# Recognizing a Helical Face: A Nanobody Against a TlpA Family Reductase

A surface that mixes charged and nonpolar groups poses a double problem: a binder must cover the hydrocarbon while giving each charge it buries a partner in place of water. The site here, a helix and its neighboring loops on a TlpA family protein disulfide reductase from Chitinophaga, is such a surface. All structures and binding effects described are inferred by computation, not observed.

Target sequence: MKKYLLYILLCCMFTYMQGFSNTRYAAISGDTLLNTPAPRFTMLDTRGKAVSLTDYKGRILVVCFWSTWCYYCHKDFPMINKVMQRYANDTTVAFLFVDTREKSEQYRDLVQKDLARFKYNFHVVFDEKGKDGNQNMYYNEFGTIGLPTRFIIDGNMNIRQKFIGYDPRLTEEEAAAVFVRSIEAVRK

Starting nanobody: QVQLQESGGGLVQAGGSLRLSCAASGRIDSIILMGWFRQAPGTEREFVAAILWDTGSAYYADSVKGRFTISIDKAKNTVYLQMNSLKPEDTAVYYCAALEELAGGRFTRYWGQGTQVTVSS

Backbone model:
């Protein structure tokens, strides 16, 4: 009886831990074709400046949801930076990184440490408090179901594609190529 | 049902050049990316270069940038890898690869049989 209870508890804990970490293999580069209005947002960036969806009207906007504690977000960043570099001189494509679901009250400091460590030029905005009081308002409004998740929003402010998670089967270069292809498909 | 046929491998002195070819046949309509990987004995297969089929945009591993050039001939369904300034470290079996996009944002990769490239000192 006690021995089986211990196995059941360990099994439940293992299953629970696996549930939190299982997004890595469900992390299919989801080329889900969408055409739905993006949630209207206004968020503050790292300098306290308000950034709104309407600031990007007429441009393609890539929105990347991430957290400082998100291991697979960090694994995804080199590929995203490679894509950003390909668009560095293209004013019709913009990238916005939404810091969300932070567990620490010091997350602004943690974000600054991450940005300095990566040395990538990410435009970071902070998600707002949702109805439950947690930093997840636009994470929830976008229907995000895990991290990392990124969206491609067209010039008419419609979500066109959603990419959930990190795919370890693709190389950084392959993933970048696929992502550039997805951005260019939206331009049409 | 995608078949990839490599050619152009061989023995070359350091500093020399080789051109690899990969002809694709079969059900290729869903192929979005073609490229090259390489594998030296006792190592994992590593990415070398890739090219988007529809746009011709090219991607390279850092170790080959500026020395290798990937290109396509859509009429022949063929991808080329021009390898210049070859080094002994480039010695490997080179595999052609094609990436097929599947429903639900999934991918499958096809491999050629490989062609040996040997760079002598």
């Amino acid at each position: 009886m006690k021995k089986y209870l211990l196995y059941i508890l360990l099994c439940c804990m293992f299953t629970y831990m696996q549930g939190f970490s299982n997004t890595r293999y469900a992390a299919i580069s989801g080329d889900t074709l969408l055409n739905t209005p993006a949630p209207r947002f206004t968020m503050l960036d790292t300098r306290g400046k308000a950034v709104s969806l309407t600031d990007y009207k007429g441009r393609i906007l890539v929105v990347c949801f991430w957290s400082t504690w998100c291991y697979y977000c960090h694994k995804d960043f080199p590929m995203i930076n490679k894509v950003m570099q390909r668009y560095a001189n293209d004013t019709t494509v913009a990238f916005l990184f939404v810091d969300t679901r932070e567990k620490s009250e010091q997350y602004r400091d943690l974000v600054q440490k991450d940005l300095a460590r990566f040395k990538y030029n990410f435009h970071v905005v902070f998600d707002e408090k949702g109805k439950d009081g947690n930093q997840n308002m636009y994470y929830n409004e976008f229907g995000t179901i895990g991290l990392p998740t990124r969206f491609i929003i067209d010039g008419n402010m419609n979500i066109r594609q959603k990419f959930i998670g990190y795919d370890p089967r693709l190389t950084e270069e392959e993933a970048a190529a696929v992502f550039v292809r997805s951005i260019e498909a939206v331009r049409k | 049902q995608v078949q990839l046929q490599e050619s152009g491998g061989g023995l070359v002195q350091a500093g020399g050049s080789l051109r690899l070819s990969c002809a694709a046949s079969g059900r290729i309509d869903s192929i979005i990316l073609m490229g090259w990987f390489r594998q030296a004995p006792g190592t994992e297969r590593e990415f070398v270069a890739a090219i988007l089929w529809d746009t011709g945009s090219a991607y390279y591993a850092d170790s080959v940038k500026g020395r290798f050039t990937i290109s396509i001939d859509k009429a022949k369904n063929t991808v080329y890898l021009q390898m210049n300034s070859l080094k002994p470290e480039d010695t490997a079996v080179y595999y052609c690869a094609a990436l097929e996009e599947l429903a639900g944002g999934r991918f499958t990769r096809y491999w050629g049989q490989g062609t040996q490239v040997t760079v002598s000192s």

Numbering is sequential along each chain rather than by an antibody scheme. In the starting complex, the binder's three loops, CDR1 to CDR3, meet the target's helical face from Glu173 to Arg181 and its surroundings, while framework residues Phe37 and Phe47 cover target Thr171 and Glu174. Every substitution is made in the binder and judged against the parent sequence, the best design up to that point.

## 1. Positions 52 and 59

The first design changes leucine 52 to phenylalanine and tyrosine 59 to histidine, both in CDR2. Leu52 rests against target Ala177 and Arg181, and Tyr59 against target Arg86, Ala176 and Ala177.

The mutant is classified as strongly affinity-reducing in prediction, and the parent sequence stays. No reliable complex emerges. A rigid ring may crowd the helix at 52, or histidine may cover too little at 59.

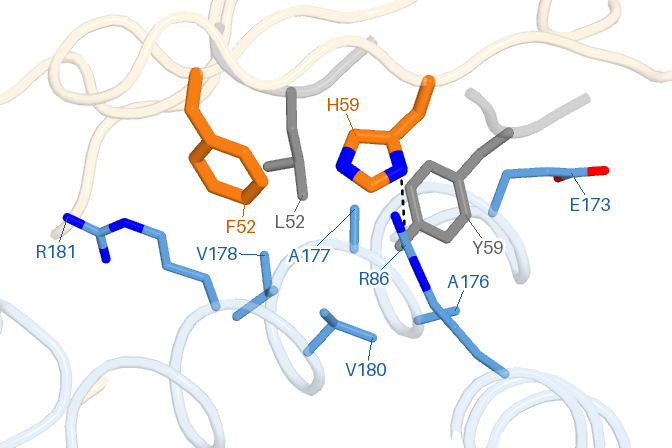
Leucine 52 to phenylalanine and tyrosine 59 to histidine near target Arg86, Ala177 and Arg181, with old side chains gray, new ones orange and target residues blue. In every panel, a dashed line is a polar contact in that particular model; the text goes by what most predictions agree on, which may be fewer bonds.

## 2. Positions 32, 104 and 107

This design changes isoleucine 32 to valine in CDR1, and glycine 104 to tyrosine and phenylalanine 107 to tyrosine in CDR3. Ile32 touches target Arg181, Gly104 grazes target Gly30, and Phe107 meets target Ser29, Leu170 and Val178.

What the variant does to predicted binding is improve it, and it becomes the parent sequence. Val32 still touches Arg181, Tyr107 keeps Leu170 and Val178, and Tyr104 reaches target Asp31. Binder Glu101 also no longer lies close to Asp31. Added surface and reduced charge repulsion are both plausible causes, though no substitution is isolated.

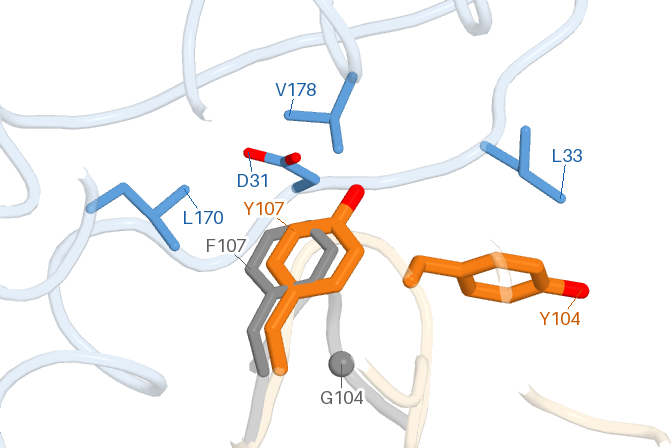
Glycine 104 to tyrosine and phenylalanine 107 to tyrosine near target Asp31, Leu170 and Val178, with the old binder laid onto the new pose.

## 3. Positions 99 and 108

CDR3 receives leucine 99 to isoleucine and threonine 108 to serine. Leu99 lies against target Leu170; Thr108 has no steady partner.

The pair is expected to lower affinity sharply and is dropped. Ile99 meets target Glu174 instead of Leu170, while Ser108 stays free. Trading a hydrophobic partner for a charged one probably costs more than is recovered by a new backbone hydrogen bond between binder Tyr107 and target Arg169.

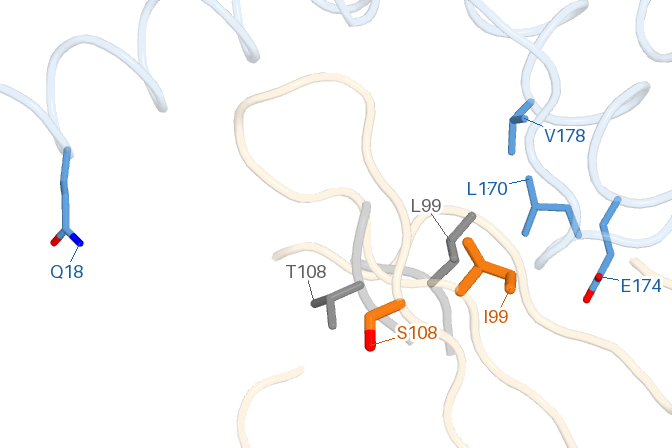
Leucine 99 to isoleucine and threonine 108 to serine, with target Leu170, Glu174 and Val178.

## 4. Positions 32 and 52

The substitutions are valine 32 to tryptophan and leucine 52 to glutamate. Both original residues touch target Arg181, and Leu52 also covers target Ala177.

Predicted affinity falls steeply, so neither is kept. The binder cannot be placed with confidence. Although glutamate could in principle pair with arginine, here it might bury a charge against alanine, and tryptophan may be too bulky.

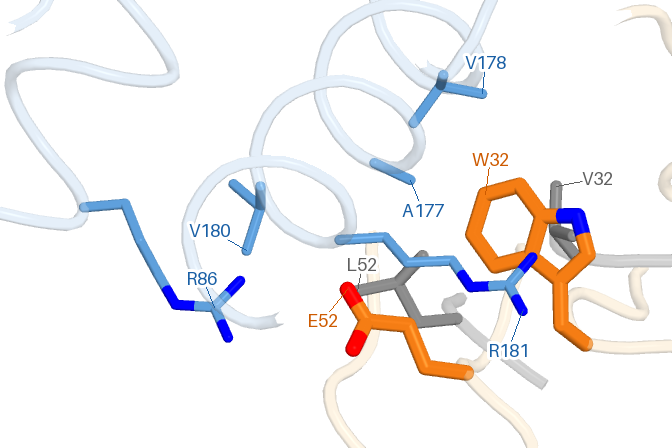
Valine 32 to tryptophan and leucine 52 to glutamate near target Ala177 and Arg181.

## 5. Positions 30 and 57

This design changes serine 30 to asparagine in CDR1 and serine 57 to glutamate in CDR2. Ser30 makes no lasting contact, while Ser57 hydrogen-bonds to target Arg86.

Modelled binding improves, and both substitutions enter the parent sequence. Glu57 lies along Arg86 and forms a salt bridge with it, while binder Ala58 and Tyr59 let go of that arginine. Since Asn30 remains unengaged, the charge pair is the likelier explanation.

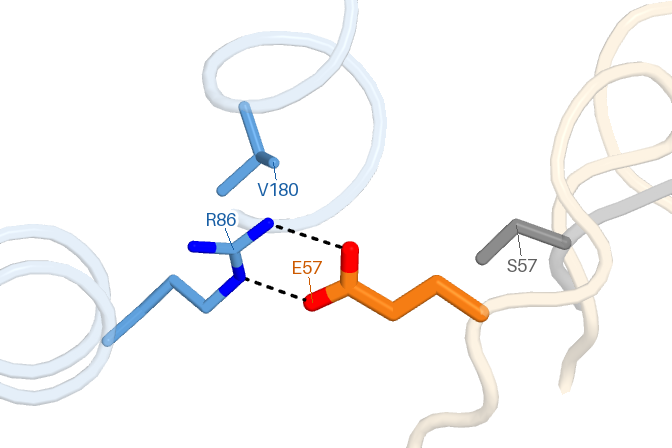
Serine 57 to glutamate beside target Arg86 and Val180.

## 6. Positions 59 and 99

Next come tyrosine 59 to asparagine and leucine 99 to methionine. Tyr59 now rests on target Ala177, and Leu99 on target Leu170.

The computed effect is strongly affinity-reducing; the parent sequence stands. The variant has no well-defined pose. Asparagine offers little nonpolar surface, and flexible methionine may fit less snugly than leucine.

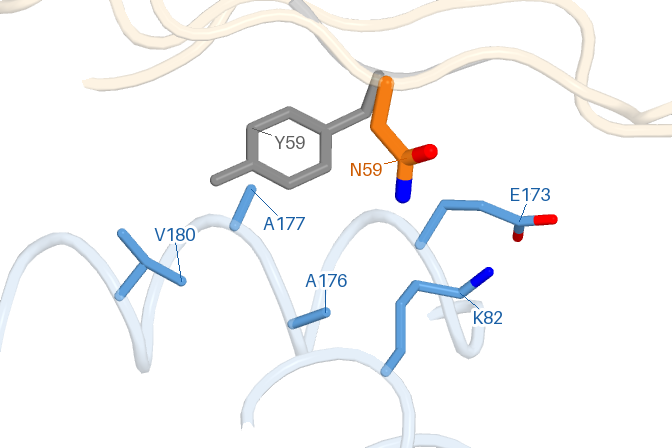
Tyrosine 59 to asparagine near target Glu173, Ala176 and Ala177, with the variant laid onto the earlier pose.

## 7. Positions 54 and 104

The design combines aspartate 54 to tyrosine in CDR2 with tyrosine 104 to tryptophan. Asp54 forms a salt bridge with target Arg181, and in the current parent sequence Tyr104 only brushes target Ala26 and Ser29.

These changes greatly weaken predicted binding and are discarded. The pose shifts, Tyr54 finds no steady partner, and Trp104 settles against target Gln161, Phe163 and Ser182. The lost charge pair or the altered pose may outweigh this new packing.

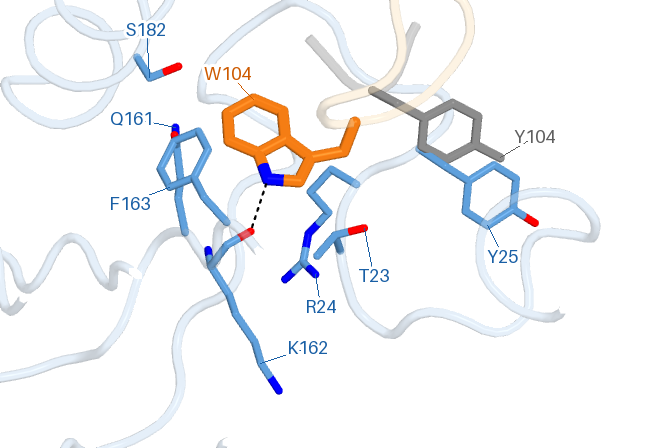
Tyrosine 104 to tryptophan near target Gln161, Phe163 and Ser182.

## 8. Positions 32 and 99

Here the changes are valine 32 to aspartate and leucine 99 to valine. Val32 contacts target Arg181, and Leu99 target Leu170.

The variant is expected to bind far more weakly and is set aside. Its placement is uncertain. Valine may fall short of Leu170, and aspartate would add negative charge around an arginine already served by binder Asp54 and Glu101.

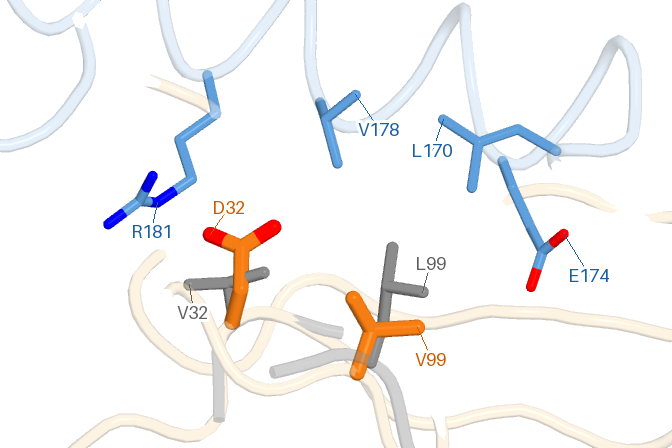
Leucine 99 to valine and valine 32 to aspartate near target Leu170 and Arg181, with the variant laid onto the earlier pose.

## 9. Positions 55 and 105

This design changes threonine 55 to serine in CDR2 and glycine 105 to asparagine in CDR3. Neither original residue touches the target consistently.

The mutant is predicted to be affinity-enhancing and becomes the parent sequence. Ser55 stays free, but Asn105 hydrogen-bonds to target Asp31 and lies against target Phe163. The pose shifts, bringing binder Tyr104 onto target Leu33 and separating binder Asp54 from target Arg181. The broader CDR3 contact may explain the gain, and that salt bridge appears dispensable.

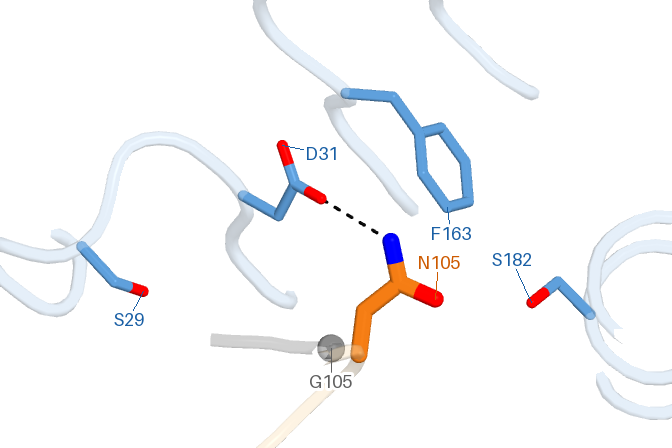
Glycine 105 to asparagine beside target Asp31 and Phe163.

## 10. Positions 52 and 107

Leucine 52 to phenylalanine is now paired with tyrosine 107 to proline. Leu52 covers target Ala177 and Arg181; Tyr107 covers target Leu170 and Val178.

What this does to modelled binding is reduce it greatly, leaving the parent sequence in place. No dependable complex forms in the model. Proline removes the aromatic surface and constrains the backbone, while phenylalanine may again fit poorly.

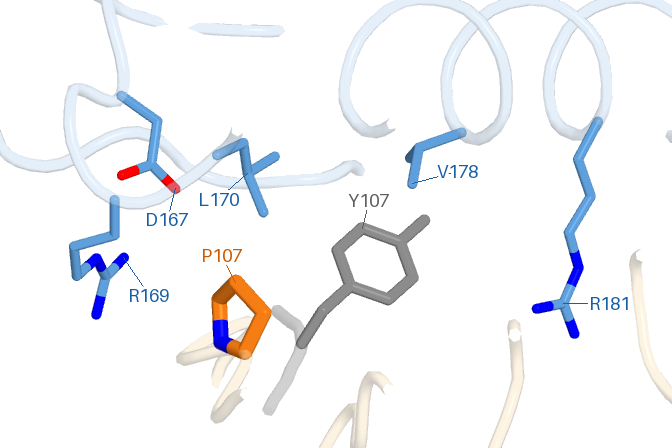
Tyrosine 107 to proline near target Leu170 and Val178.

## 11. Positions 104, 107 and 109

CDR3 takes tyrosine 104 to lysine, tyrosine 107 to serine and arginine 109 to phenylalanine. Tyr104 spans target Asp31, Thr32 and Leu33 and hydrogen-bonds to target Gln161. Tyr107 covers target Leu170 and Val178. Arg109 pairs with target Glu174 and hydrogen-bonds to the backbone of target Arg169.

The set is expected to lower affinity markedly and is not retained. The pose is unresolved. Serine cannot cover the hydrophobic patch, nor phenylalanine replace arginine's polar bonds, so several losses probably combine.

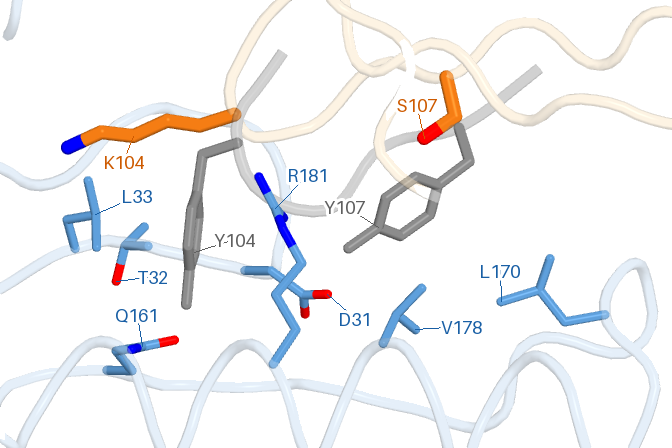
Tyrosine 104 to lysine and tyrosine 107 to serine near target Asp31, Gln161, Leu170 and Val178, with the variant laid onto the earlier pose.

## 12. Positions 52 and 107

The substitutions are leucine 52 to aspartate and tyrosine 107 to aspartate, replacing the residues over target Ala177 and Arg181 and over target Leu170 and Val178, respectively.

The prediction classes this as strongly affinity-reducing, and the parent sequence remains. No credible binding mode appears. Carboxylates are costly to strip of water, and these largely nonpolar surfaces probably offer little compensation.

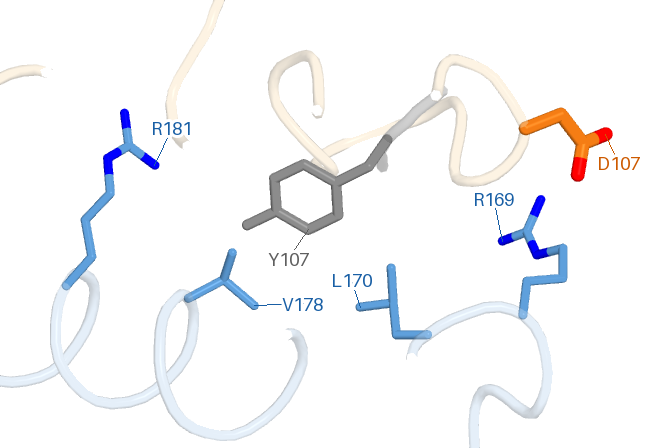
Tyrosine 107 to aspartate near target Leu170 and Val178, with the variant laid onto the earlier pose.

## 13. Positions 57 and 99

This design changes glutamate 57 to arginine and leucine 99 to phenylalanine. Glu57 pairs with target Arg86, and Leu99 touches target Leu170.

The variant's predicted binding is much poorer, and it is dropped. Its orientation cannot be established. Arginine would face a like charge, and phenylalanine may not fit the space that leucine fills.

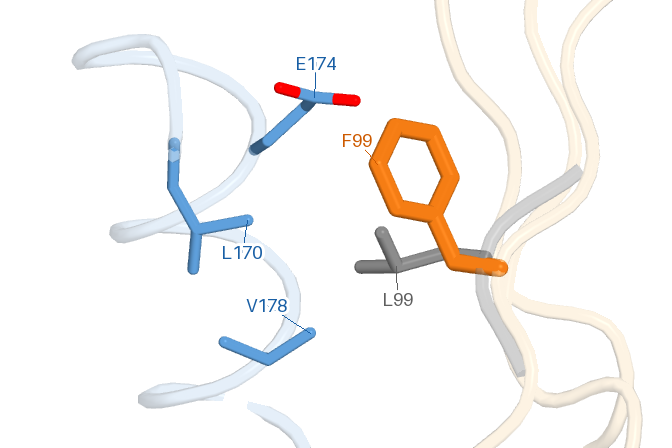
Leucine 99 to phenylalanine near target Leu170, Glu174 and Val178, with the variant laid onto the earlier pose.

## 14. Positions 57 and 107

Glutamate 57 to tyrosine accompanies tyrosine 107 to aspartate. Glu57 bridges to target Arg86, while Tyr107 lies over target Leu170 and Val178.

A large loss of affinity is expected, so neither change survives. The model yields no trustworthy pose. The likely reason is that one site loses its complementary charge while a hydrophobic one acquires a charge.

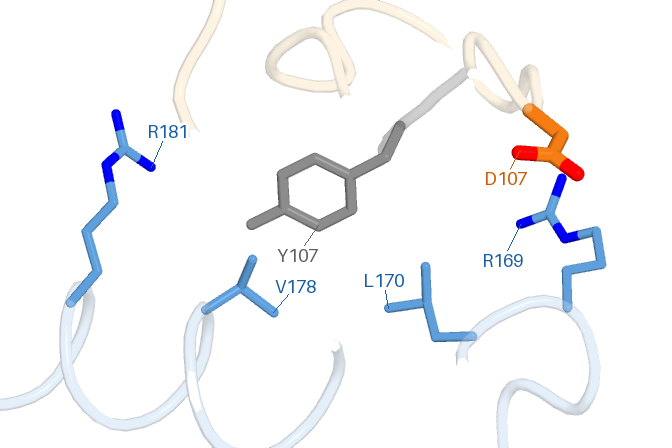
Tyrosine 107 to aspartate beside target Arg169, Leu170 and Val178, with the variant laid onto the earlier pose.

## 15. Positions 33, 52 and 104

The changes are leucine 33 to tyrosine in CDR1, leucine 52 to isoleucine and tyrosine 104 to phenylalanine. Binder Leu33 touches target Glu174 and Ala177, and Leu52 target Ala177 and Arg181. Tyr104 lies along target residues 31 to 33 and hydrogen-bonds to target Gln161.

The mutant is computed to be strongly affinity-reducing and is not adopted. Tyr33 hydrogen-bonds to Glu174 but leaves Ala177, and Ile52 loses Arg181. Phe104 keeps its packing and adds target Phe163, but gives up the hydrogen bond. Poorer coverage of the helix is a plausible cause.

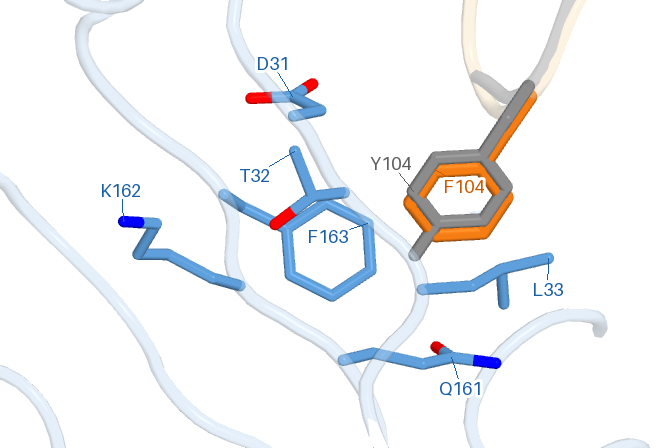
Tyrosine 104 to phenylalanine among target Asp31, Thr32, Leu33, Gln161 and Phe163.

## 16. Positions 104 and 106

CDR3 receives tyrosine 104 to serine and arginine 106 to isoleucine. Tyr104 engages target residues 31 to 33 and Gln161; Arg106 touches target Ser29.

What the variant does to predicted binding is essentially nothing, and the parent sequence is kept. The pose shifts, Ser104 merely skims target residues 27 to 29, Ile106 is unengaged, and binder Asn105 loses target Asp31. The contacts do not explain this tolerance, but it suggests that the loop tip's particular interactions are not essential.

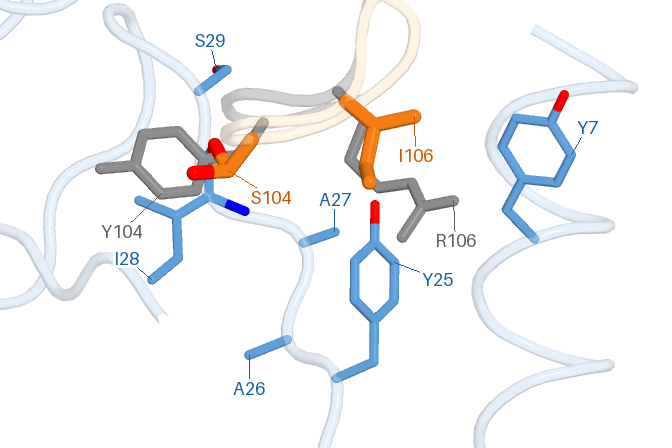
Tyrosine 104 to serine and arginine 106 to isoleucine near target Ala27, Ile28 and Ser29, with the old binder laid onto the new pose.

## 17. Positions 52 and 107

This design changes leucine 52 to tyrosine and tyrosine 107 to tryptophan. Leu52 meets target Ala177 and Arg181, and Tyr107 target Leu170 and Val178.

The pair is expected to reduce affinity severely and is rejected. The binder finds no convincing position. Both side chains grow, suggesting that these sites need a matching shape as well as nonpolar surface.

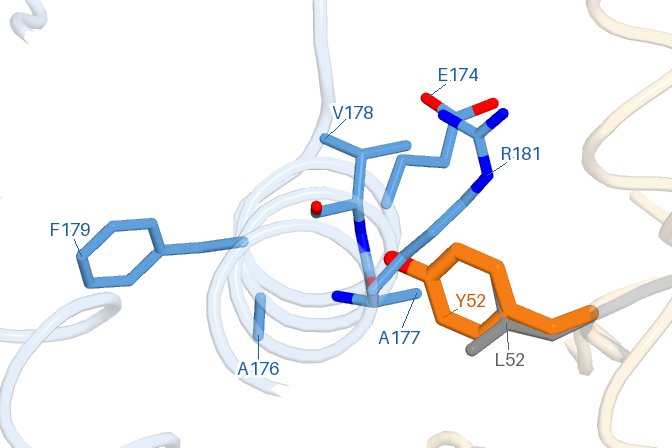
Leucine 52 to tyrosine near target Ala177 and Arg181, with the variant laid onto the earlier pose.

## 18. Positions 52, 104 and 105

The substitutions are leucine 52 to glutamine, tyrosine 104 to leucine and asparagine 105 to arginine. Leu52 covers target Ala177 and Arg181, Tyr104 meets target residues 31 to 33 and Gln161, and Asn105 contacts target Asp31 and Phe163.

Predicted affinity is far lower, and the parent sequence holds. The complex is too uncertain to read. Given the tolerance in design 16, a polar group at 52 is a reasonable suspect, though a bulky arginine at 105 could also interfere.

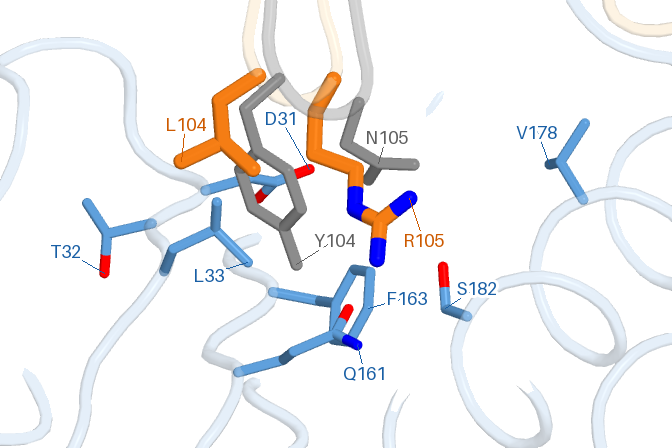
Tyrosine 104 to leucine and asparagine 105 to arginine near target Asp31, Gln161 and Phe163, with the variant laid onto the earlier pose.

## What the target asks of a binder

The best overall is design 9, which carries the substitutions of designs 2, 5 and 9. Its modelled interface is confident, and its predicted binding is far better than that of the starting nanobody.

Final sequence: QVQLQESGGGLVQAGGSLRLSCAASGRIDNIVLMGWFRQAPGTEREFVAAILWDSGEAYYADSVKGRFTISIDKAKNTVYLQMNSLKPEDTAVYYCAALEELAYNRYTRYWGQGTQVTVSS

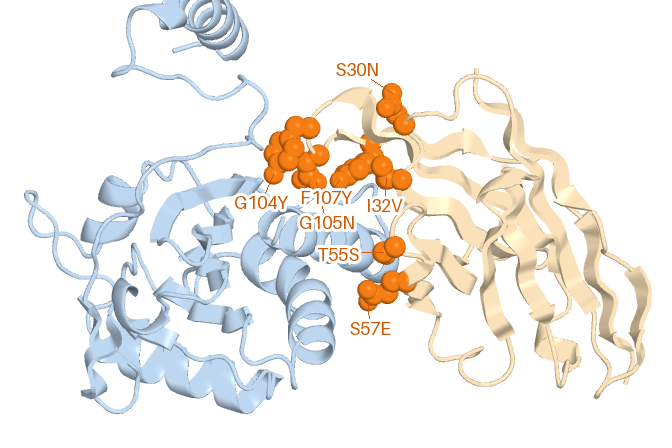
The final complex, with the target pale blue, the binder pale orange and side chains that differ from the start as orange spheres.

The predictions favor a closely fitted nonpolar center. Binder Leu33, Leu52 and Tyr59 cover target Ala177, Leu99 meets target Leu170, and an aromatic ring of tyrosine's size at 107 spans Leu170 and Val178. Binder Val32 rests against target Arg181, and the framework's Phe37 and Phe47 cover target Thr171 and Glu174. Every design that replaces Leu52 or Leu99 fares far worse, even with isoleucine, although each also carries another substitution.

Around this center, the predictions favor complementary charges: binder Glu57 for target Arg86, Glu101 for target Arg181, and Arg109 for target Glu174. The CDR3 tip appears more forgiving, with Tyr104 and Asn105 extending the interface toward target Asp31 without seeming indispensable. The changes to avoid, on these predictions, are charged or small polar groups over the hydrophobic patches, extra bulk or altered branching at the central leucines, and loss of the charge partners at 57 and 109.